A lysine on a helix of bacterial S-methyl-5-thioribose-1-phosphate isomerase sits between two exposed strand edges, and our 67-residue minibinder lays a strand along each. The binder's first helix covers a hydrophobic patch, while its second follows the target's N-terminal strand. All structures and binding outcomes here are computed predictions, with no experimental measurement behind them.

Target: MGEHGVSHTVIADNTGGHLMQNGQVDIVIVGSDRTTFTGDVCNKIGTYLKALSAYDNKIPFMPHPSSTIDWDIEDGKNIPIEERNNEEVSMIRGKNKIGIIEEIQIVPDNTNVKNYAFDVTPSKFVTGIITERGVCAASKHQLQIYFLKR

Starting binder: QYDAEKEARGIAAFLRALLAPDDDEDIDEKIEEFDKILLDLIRRSRAYGSPRDVLFKVGKRRILIFF

Predicted starting complex, target first:
């Protein structure tokens, strides 16, 4: 327990929507692996669902870019969404009851598997973009102000 | 290219601004503790390869973070 009034809890994927519906989330912060010059956000798969849940529950949704702005891409749907290793879906890696790390297949043999690593959140669901220089609106004009003056 | 410390600092600065109206005398300690925890989680997420949702409580604010 954090004695400075800071605590944290790891939760399962998709639990955020439940917490938002029950008034238990004040703000959502996500990464942004690629941000278009119009403020569309490409980030880890599941980010779009969090944006929708936040939007529906009127909770601020605040990406923070992990890279520079993608000045060549206007529309996030033009970002190619790469697939990652299918084993991330078909296998689970963890410590078993006796403390040994193992990797276990969790789908039947010969199961067709897809693993899309990223999704795209349209700028209309973005409350503001967190930068070292402050909060930037998800628009071309604001992104130019906050990022091109380096 | 990307720096986990830079990412954590950006989020911490934002959180400081968010918490300022709550008139919390311990805000500096809270931000320092938050920054330390967040940086560790970012580094683990990148090294371990399986990002997790984390619900923070910092003072009165409940913050859902996803990397």
């Amino acid at each position: 327990m954090g004695e400075h009034g800071v605590s944290h809890t790891v939760i399962a994927d998709n639990t955020g929507g439940h917490l938002m519906q029950n008034g238990q989330v004040d703000i959502v912060i996500v990464g942004s692996d690629r941000t278009t010059f119009t403020g569309d956000v490409c980030n880890k798969i599941g980010t779009y669902l969090k944006a929708l849940s936040a939007y529906d529950n009127k909770i601020p949704f605040m990406p923070h870019p992990s890279s520079t702005i993608d000045w060549d891409i206007e529309d996030g749907k033009n970002i190619p969404i790469e697939e990652r290793n299918n084993e991330e879906v078909s296998m689970i890696r963890g410590k078993n009851k006796i403390g040994i790390i193992e990797e276990i297949q969790i789908v039947p043999d010969n199961t067709n598997v897809k693993n899309y690593a990223f999704d795209v959140t349209p700028s209309k669901f973005v409350t503001g973009i967190i930068t070292e220089r402050g909060v930037c609106a998800a628009s071309k004009h604001q992104l130019q102000i906050y990022f091109l003056k380096r | 290219q990307y720096d986990a410390e830079k990412e954590a600092r950006g989020i911490a600065a934002f959180l400081r601004a968010l918490l300022a109206p709550d008139d919390d005398e311990d805000i500096d300690e809270k931000i320092e503790e938050f920054d330390k925890i967040l940086l560790d989680l970012i580094r683990r997420s990148r090294a371990y390869g399986s990002p997790r949702d984390v619900l923070f409580k910092v003072g009165k604010r409940r913050i859902l973070i996803f990397f």

That lysine is target K50. Target residues are always labelled as such, and all others belong to the binder.

The first variant, Y2F with I63W and F67N, is predicted to bind far worse than the start. On strand 2, W63 meets target I27 and I29 as the isoleucine did, but I11 loses target I29 and K30 loses target G5 and V6. The bulky indole may disturb the binder's seating, though the terminal substitutions could contribute.

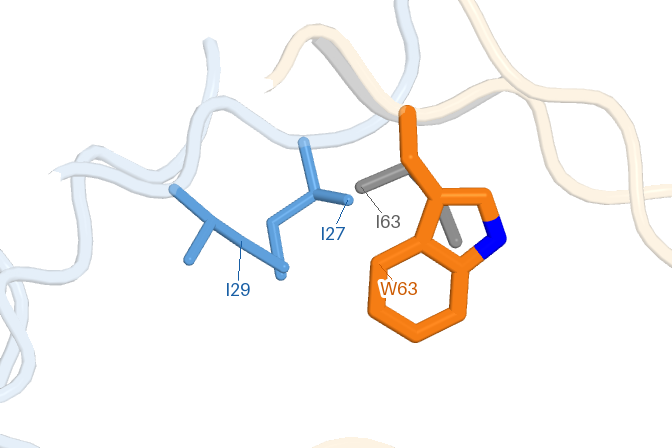
I63W beside target I27 and I29, with the old side chain gray, the new one orange and target residues blue. Dashes in these pictures mark polar contacts in a single prediction; the text goes by what most predictions agree on, which may be fewer bonds.

E29I and F34Y, both on helix 2, bring a large predicted loss. Position 29 gives up target H4, and Y34 leans more firmly on target V6. G59 also loses its backbone hydrogen bond to target G5, suggesting that the strand pairing frays at this end.

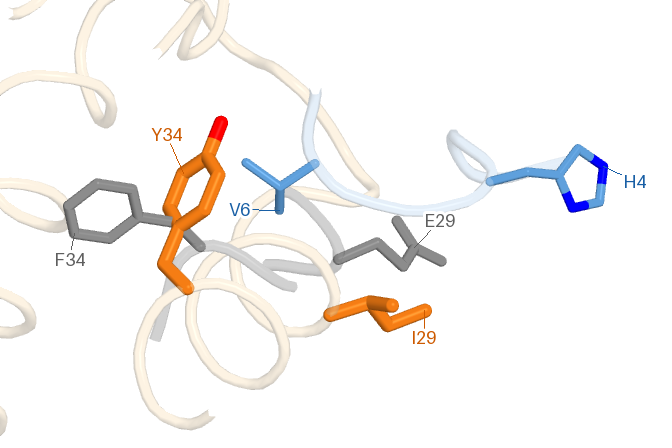
F34Y and E29I with target H4 and V6.

Q1H, D53T and L55A together are predicted to be helpful. On strand 1, D53 forms a salt bridge with target K50 but sits near the like charge of target D13. Threonine hydrogen-bonds to both, plausibly relieving repulsion while keeping a polar link. A55 retains the backbone bond to target T9, and H1 makes no lasting contact. All three are carried forward.

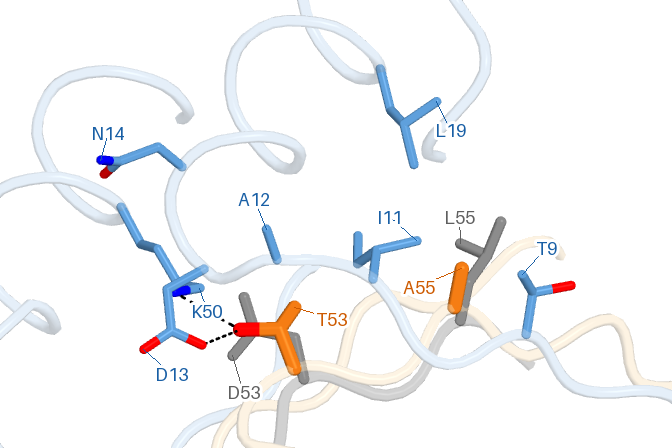
D53T and L55A with target T9, I11, D13 and K50.

Against this new background, L18I, K60N and L64F are expected to reduce affinity. L64, on strand 2, rests against target G16 and V28; phenylalanine also reaches target I11, L19 and V25. However, I63 loses target I27 and F66 loses target I45, so the ring may gain its contacts at its neighbours' expense.

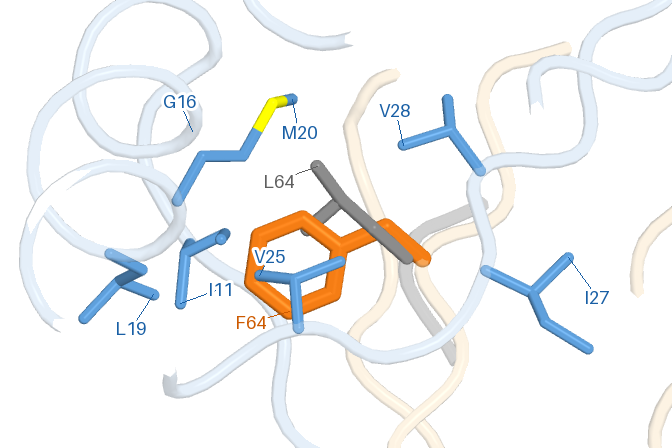
L64F among target I11, G16, L19, V25 and V28.

K30E, R46M and F66M are predicted to be harmless, without a gain, and are not kept. M66 preserves the backbone bonds of strand 2 and still touches target K44 and K50, though it covers less than the ring. E30 retains only target V6, and position 46 stays off the interface. The contacts do not explain why these losses cost so little.

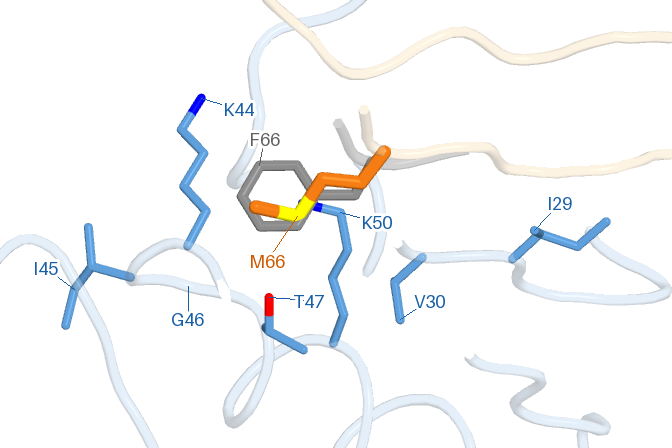
F66M with target V30, K44, T47 and K50.

For E25P, K60R and F66Y, the predicted effect is positive. Y66 keeps the ring against target V30, K44 to T47, and K50, and adds a hydrogen bond to the backbone of target I45, while losing the backbone bond to target G31. The hydroxyl is a plausible cause, but P25 and R60, in loops with little or no target contact, could act indirectly. This becomes the best design so far.

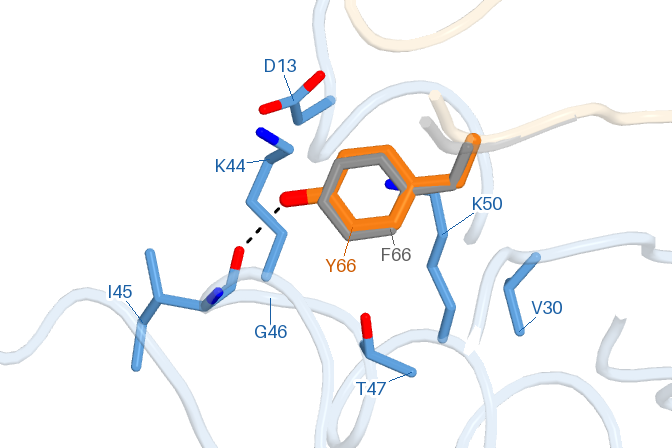
F66Y with target V30, K44, I45 and K50.

The variant with Y48W and Y66Q is predicted to bind worse. Q66 hydrogen-bonds to target T47 and K50 but surrenders the ring's contacts with target V30 and K44 to G46, while W48 on helix 2 picks up target I101. Since methionine appears tolerated at 66, the problem may be lost hydrophobic character more than lost aromaticity.

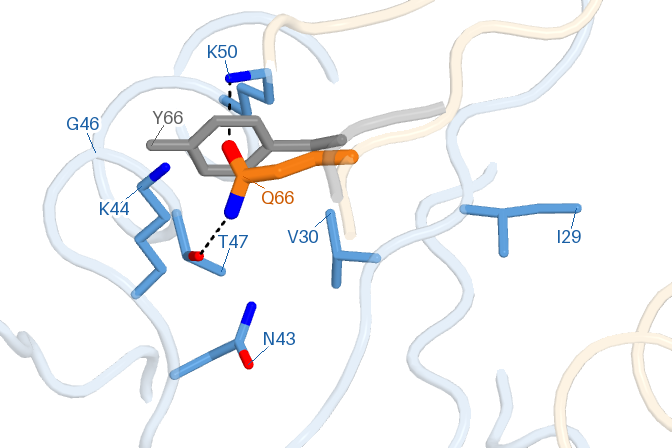
Y66Q with target V30, K44, T47 and K50.

F14I, A55S and L64Y are predicted to be harmful. On helix 1, I14 keeps target I130 and V135 but no longer reaches target I27, I29 or M62. Y64 extends to target D13 and K50, and T53 loses its hold on that lysine; S55 pairs as before. An underfilled hydrophobic patch and crowding around 64 are both reasonable readings.

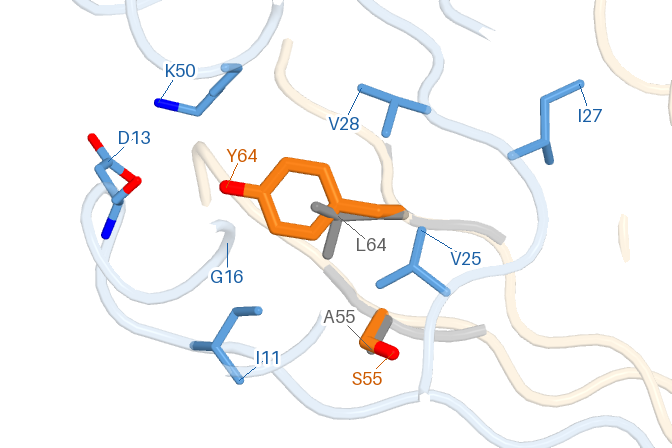
L64Y and A55S with target I11, D13, G16 and K50.

T53V, K57R and G59A give a predicted loss. Valine has threonine's shape without its hydroxyl, so the hydrogen bonds to target D13 and K50 disappear. R57 keeps the backbone bond to target S7, but A59 loses the one to target G5, perhaps because this loop needs glycine's flexibility.

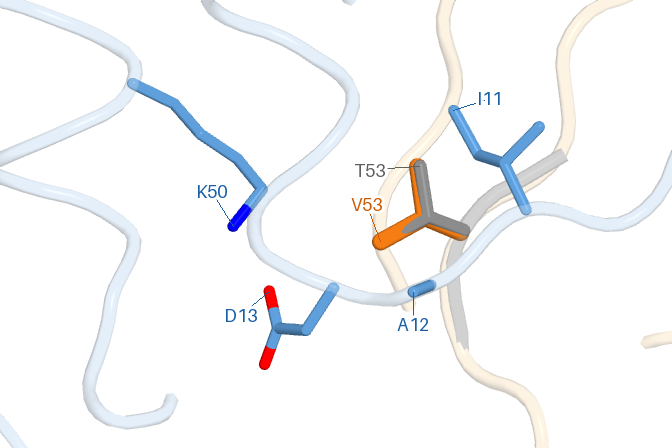
T53V with target I11, D13 and K50.

E7N, K30S and F56S are expected to reduce affinity sharply. Each gains hydrogen bonding: N7 to target H64, S30 to target H4, and S56 to target S7 and H8. Yet position 30 leaves target G5 and V6, and strand 1 no longer lays a ring against target H8. Small polar groups, which must shed water to bond, probably replace that packing poorly.

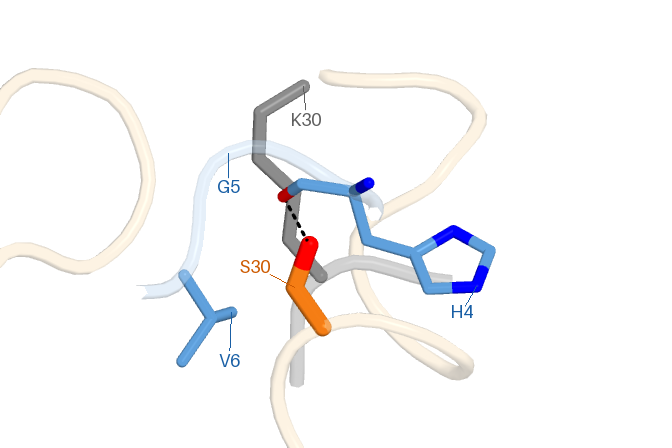
K30S with target H4, G5 and V6.

With E7A, F14A and Y48F, the predicted effect is negative. Of the hydrophobic patch under F14, alanine reaches only target I130, and A7 nearly lets go of target H64. Position 48 remains marginal. As with F14I, the likely lesson is that this patch needs a large side chain.

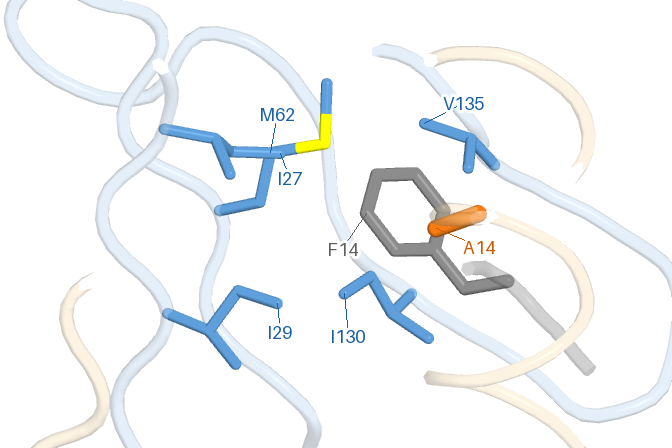
F14A with target I27, I29, M62, I130 and V135.

A large predicted loss follows K30F, A47P and R60E. F30 keeps target V6 but loses target G5, while P47 gains target R93 and I101. Proline may distort helix 2, and E60 brings a negative charge near target D26, although that contact is slight. The three effects cannot be separated.

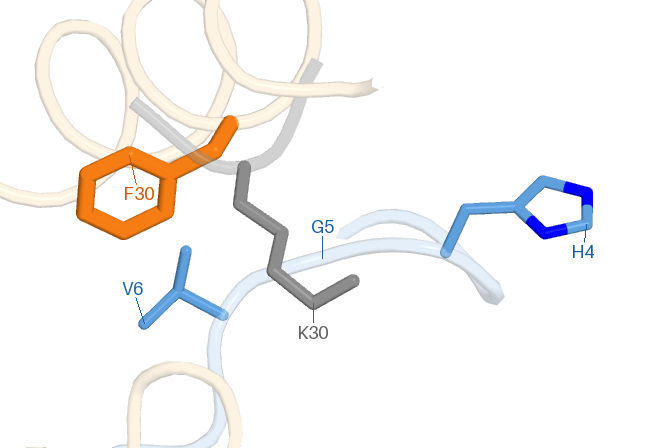
K30F with target H4, G5 and V6.

K6E, G49N and L64I leave predicted binding about the same and are not retained. I64 keeps leucine's contacts and adds target V25, consistent with a site that suits aliphatic side chains better than rings. In its loop, N49 gains hydrogen bonds to target R93, while E6 loses a faint contact with target E132. Gains and losses may cancel.

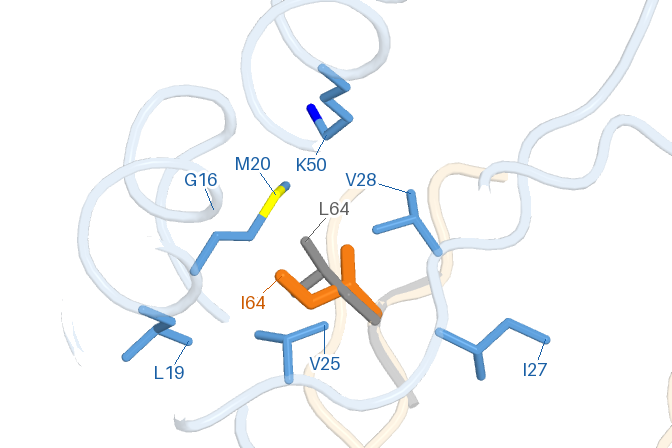
L64I with target G16, V25 and V28.

K30H, R52L and K57P are predicted to be very harmful. Proline has no amide hydrogen, and position 57 loses its backbone bond to target S7. In the loop before strand 1, L52 forfeits arginine's salt bridge to target D13 and hydrogen bond to target I45. H30 disengages from the target too, so the damage may well be cumulative.

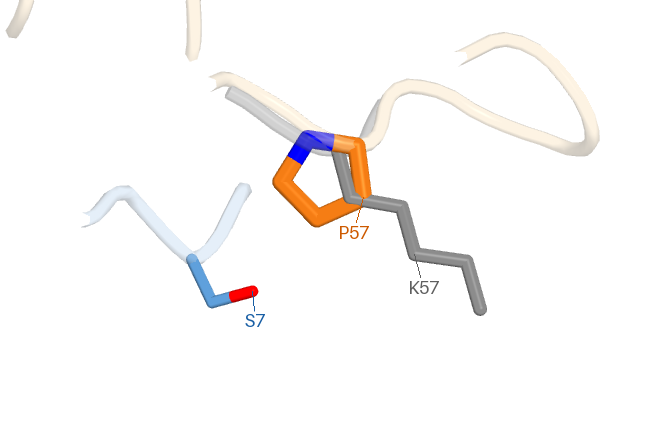
K57P beside target S7.

G10L and F67I are expected to enhance affinity. G10, on helix 1, only grazes target H64 and I130, whereas leucine settles against both and reaches target T131 and E132. It probably fills vacant space, and leucine also favors a helix more than glycine does. I67 adds a backbone hydrogen bond to target K44, so either may contribute. Both join the best design so far.

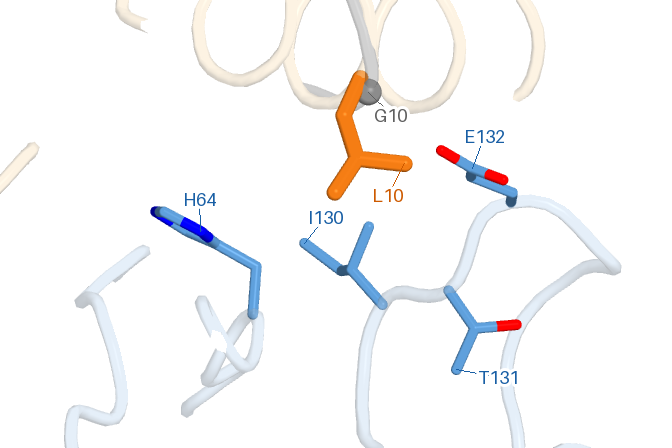
G10L with target H64, I130, T131 and E132.

With F34W and I65A, the design is predicted to bind far worse. W34 presses closer to target V6, and position 65 on strand 2 still only brushes target I29. Farther away, Y2, I11 and L18 lose target S66, I29 and I27, respectively. Altered packing within the binder may be shifting helix 1.

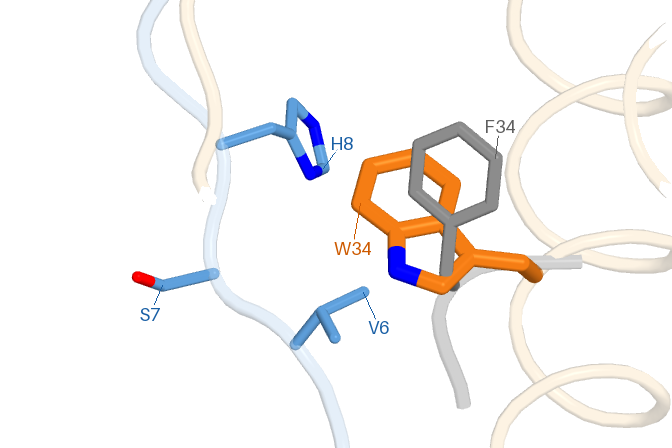
F34W with target V6, S7 and H8.

For F34Y and L41M, on helix 2, the predicted effect is strongly negative. Position 34 still skims target V6 and M41 still meets target H8, so local contacts do not explain it. Elsewhere, I11 loses target I29, and R52 loses its bonds to target D13 and I45. Every variant replacing F34 fares much worse, hinting at a structural role, though none changes it alone.

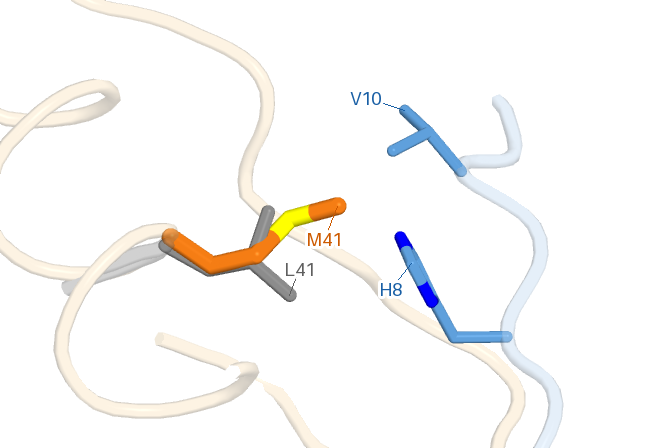
L41M with target H8 and V10.

The best design overall carries Q1H, G10L, E25P, D53T, L55A, K60R, F66Y and F67I. It has a confidently modelled interface and is predicted to bind far better than the start.

Final binder: HYDAEKEARLIAAFLRALLAPDDDPDIDEKIEEFDKILLDLIRRSRAYGSPRTVAFKVGRRRILIYI

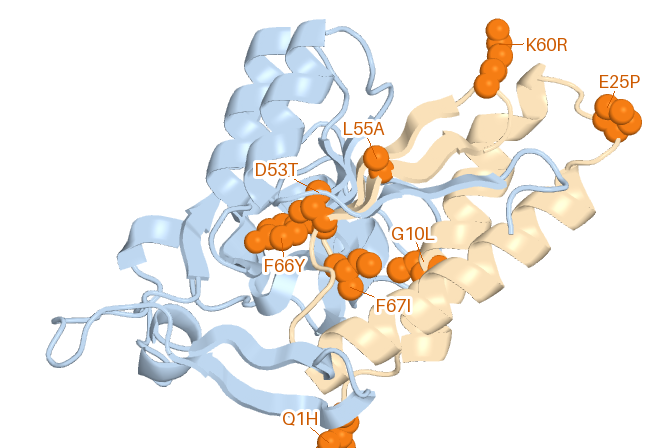
The final complex, with the target pale blue, the binder pale orange and side chains that differ from the start as orange spheres.

The predictions favor a binder that pairs with both strand edges: positions 53, 55, 57 and 59 with target I11, T9, S7 and G5, and positions 62, 64 and 66 along target D26 to I29. Around target D13 and K50, they favor arginine at 52, a neutral hydrogen-bonding threonine at 53, and a largely hydrophobic side chain at 66, preferably tyrosine. On helix 1, leucine at 10 and phenylalanine at 14 cover the surface around target I130, while leucine or isoleucine suits 64.

Because the substitutions come in groups, each preference is an inference. With that caution, the predictions favor keeping F34, F56, G59 and I63, and avoiding rings at 64, smaller residues at 14, proline in the paired strand, and polar side chains that trade hydrophobic packing for hydrogen bonds.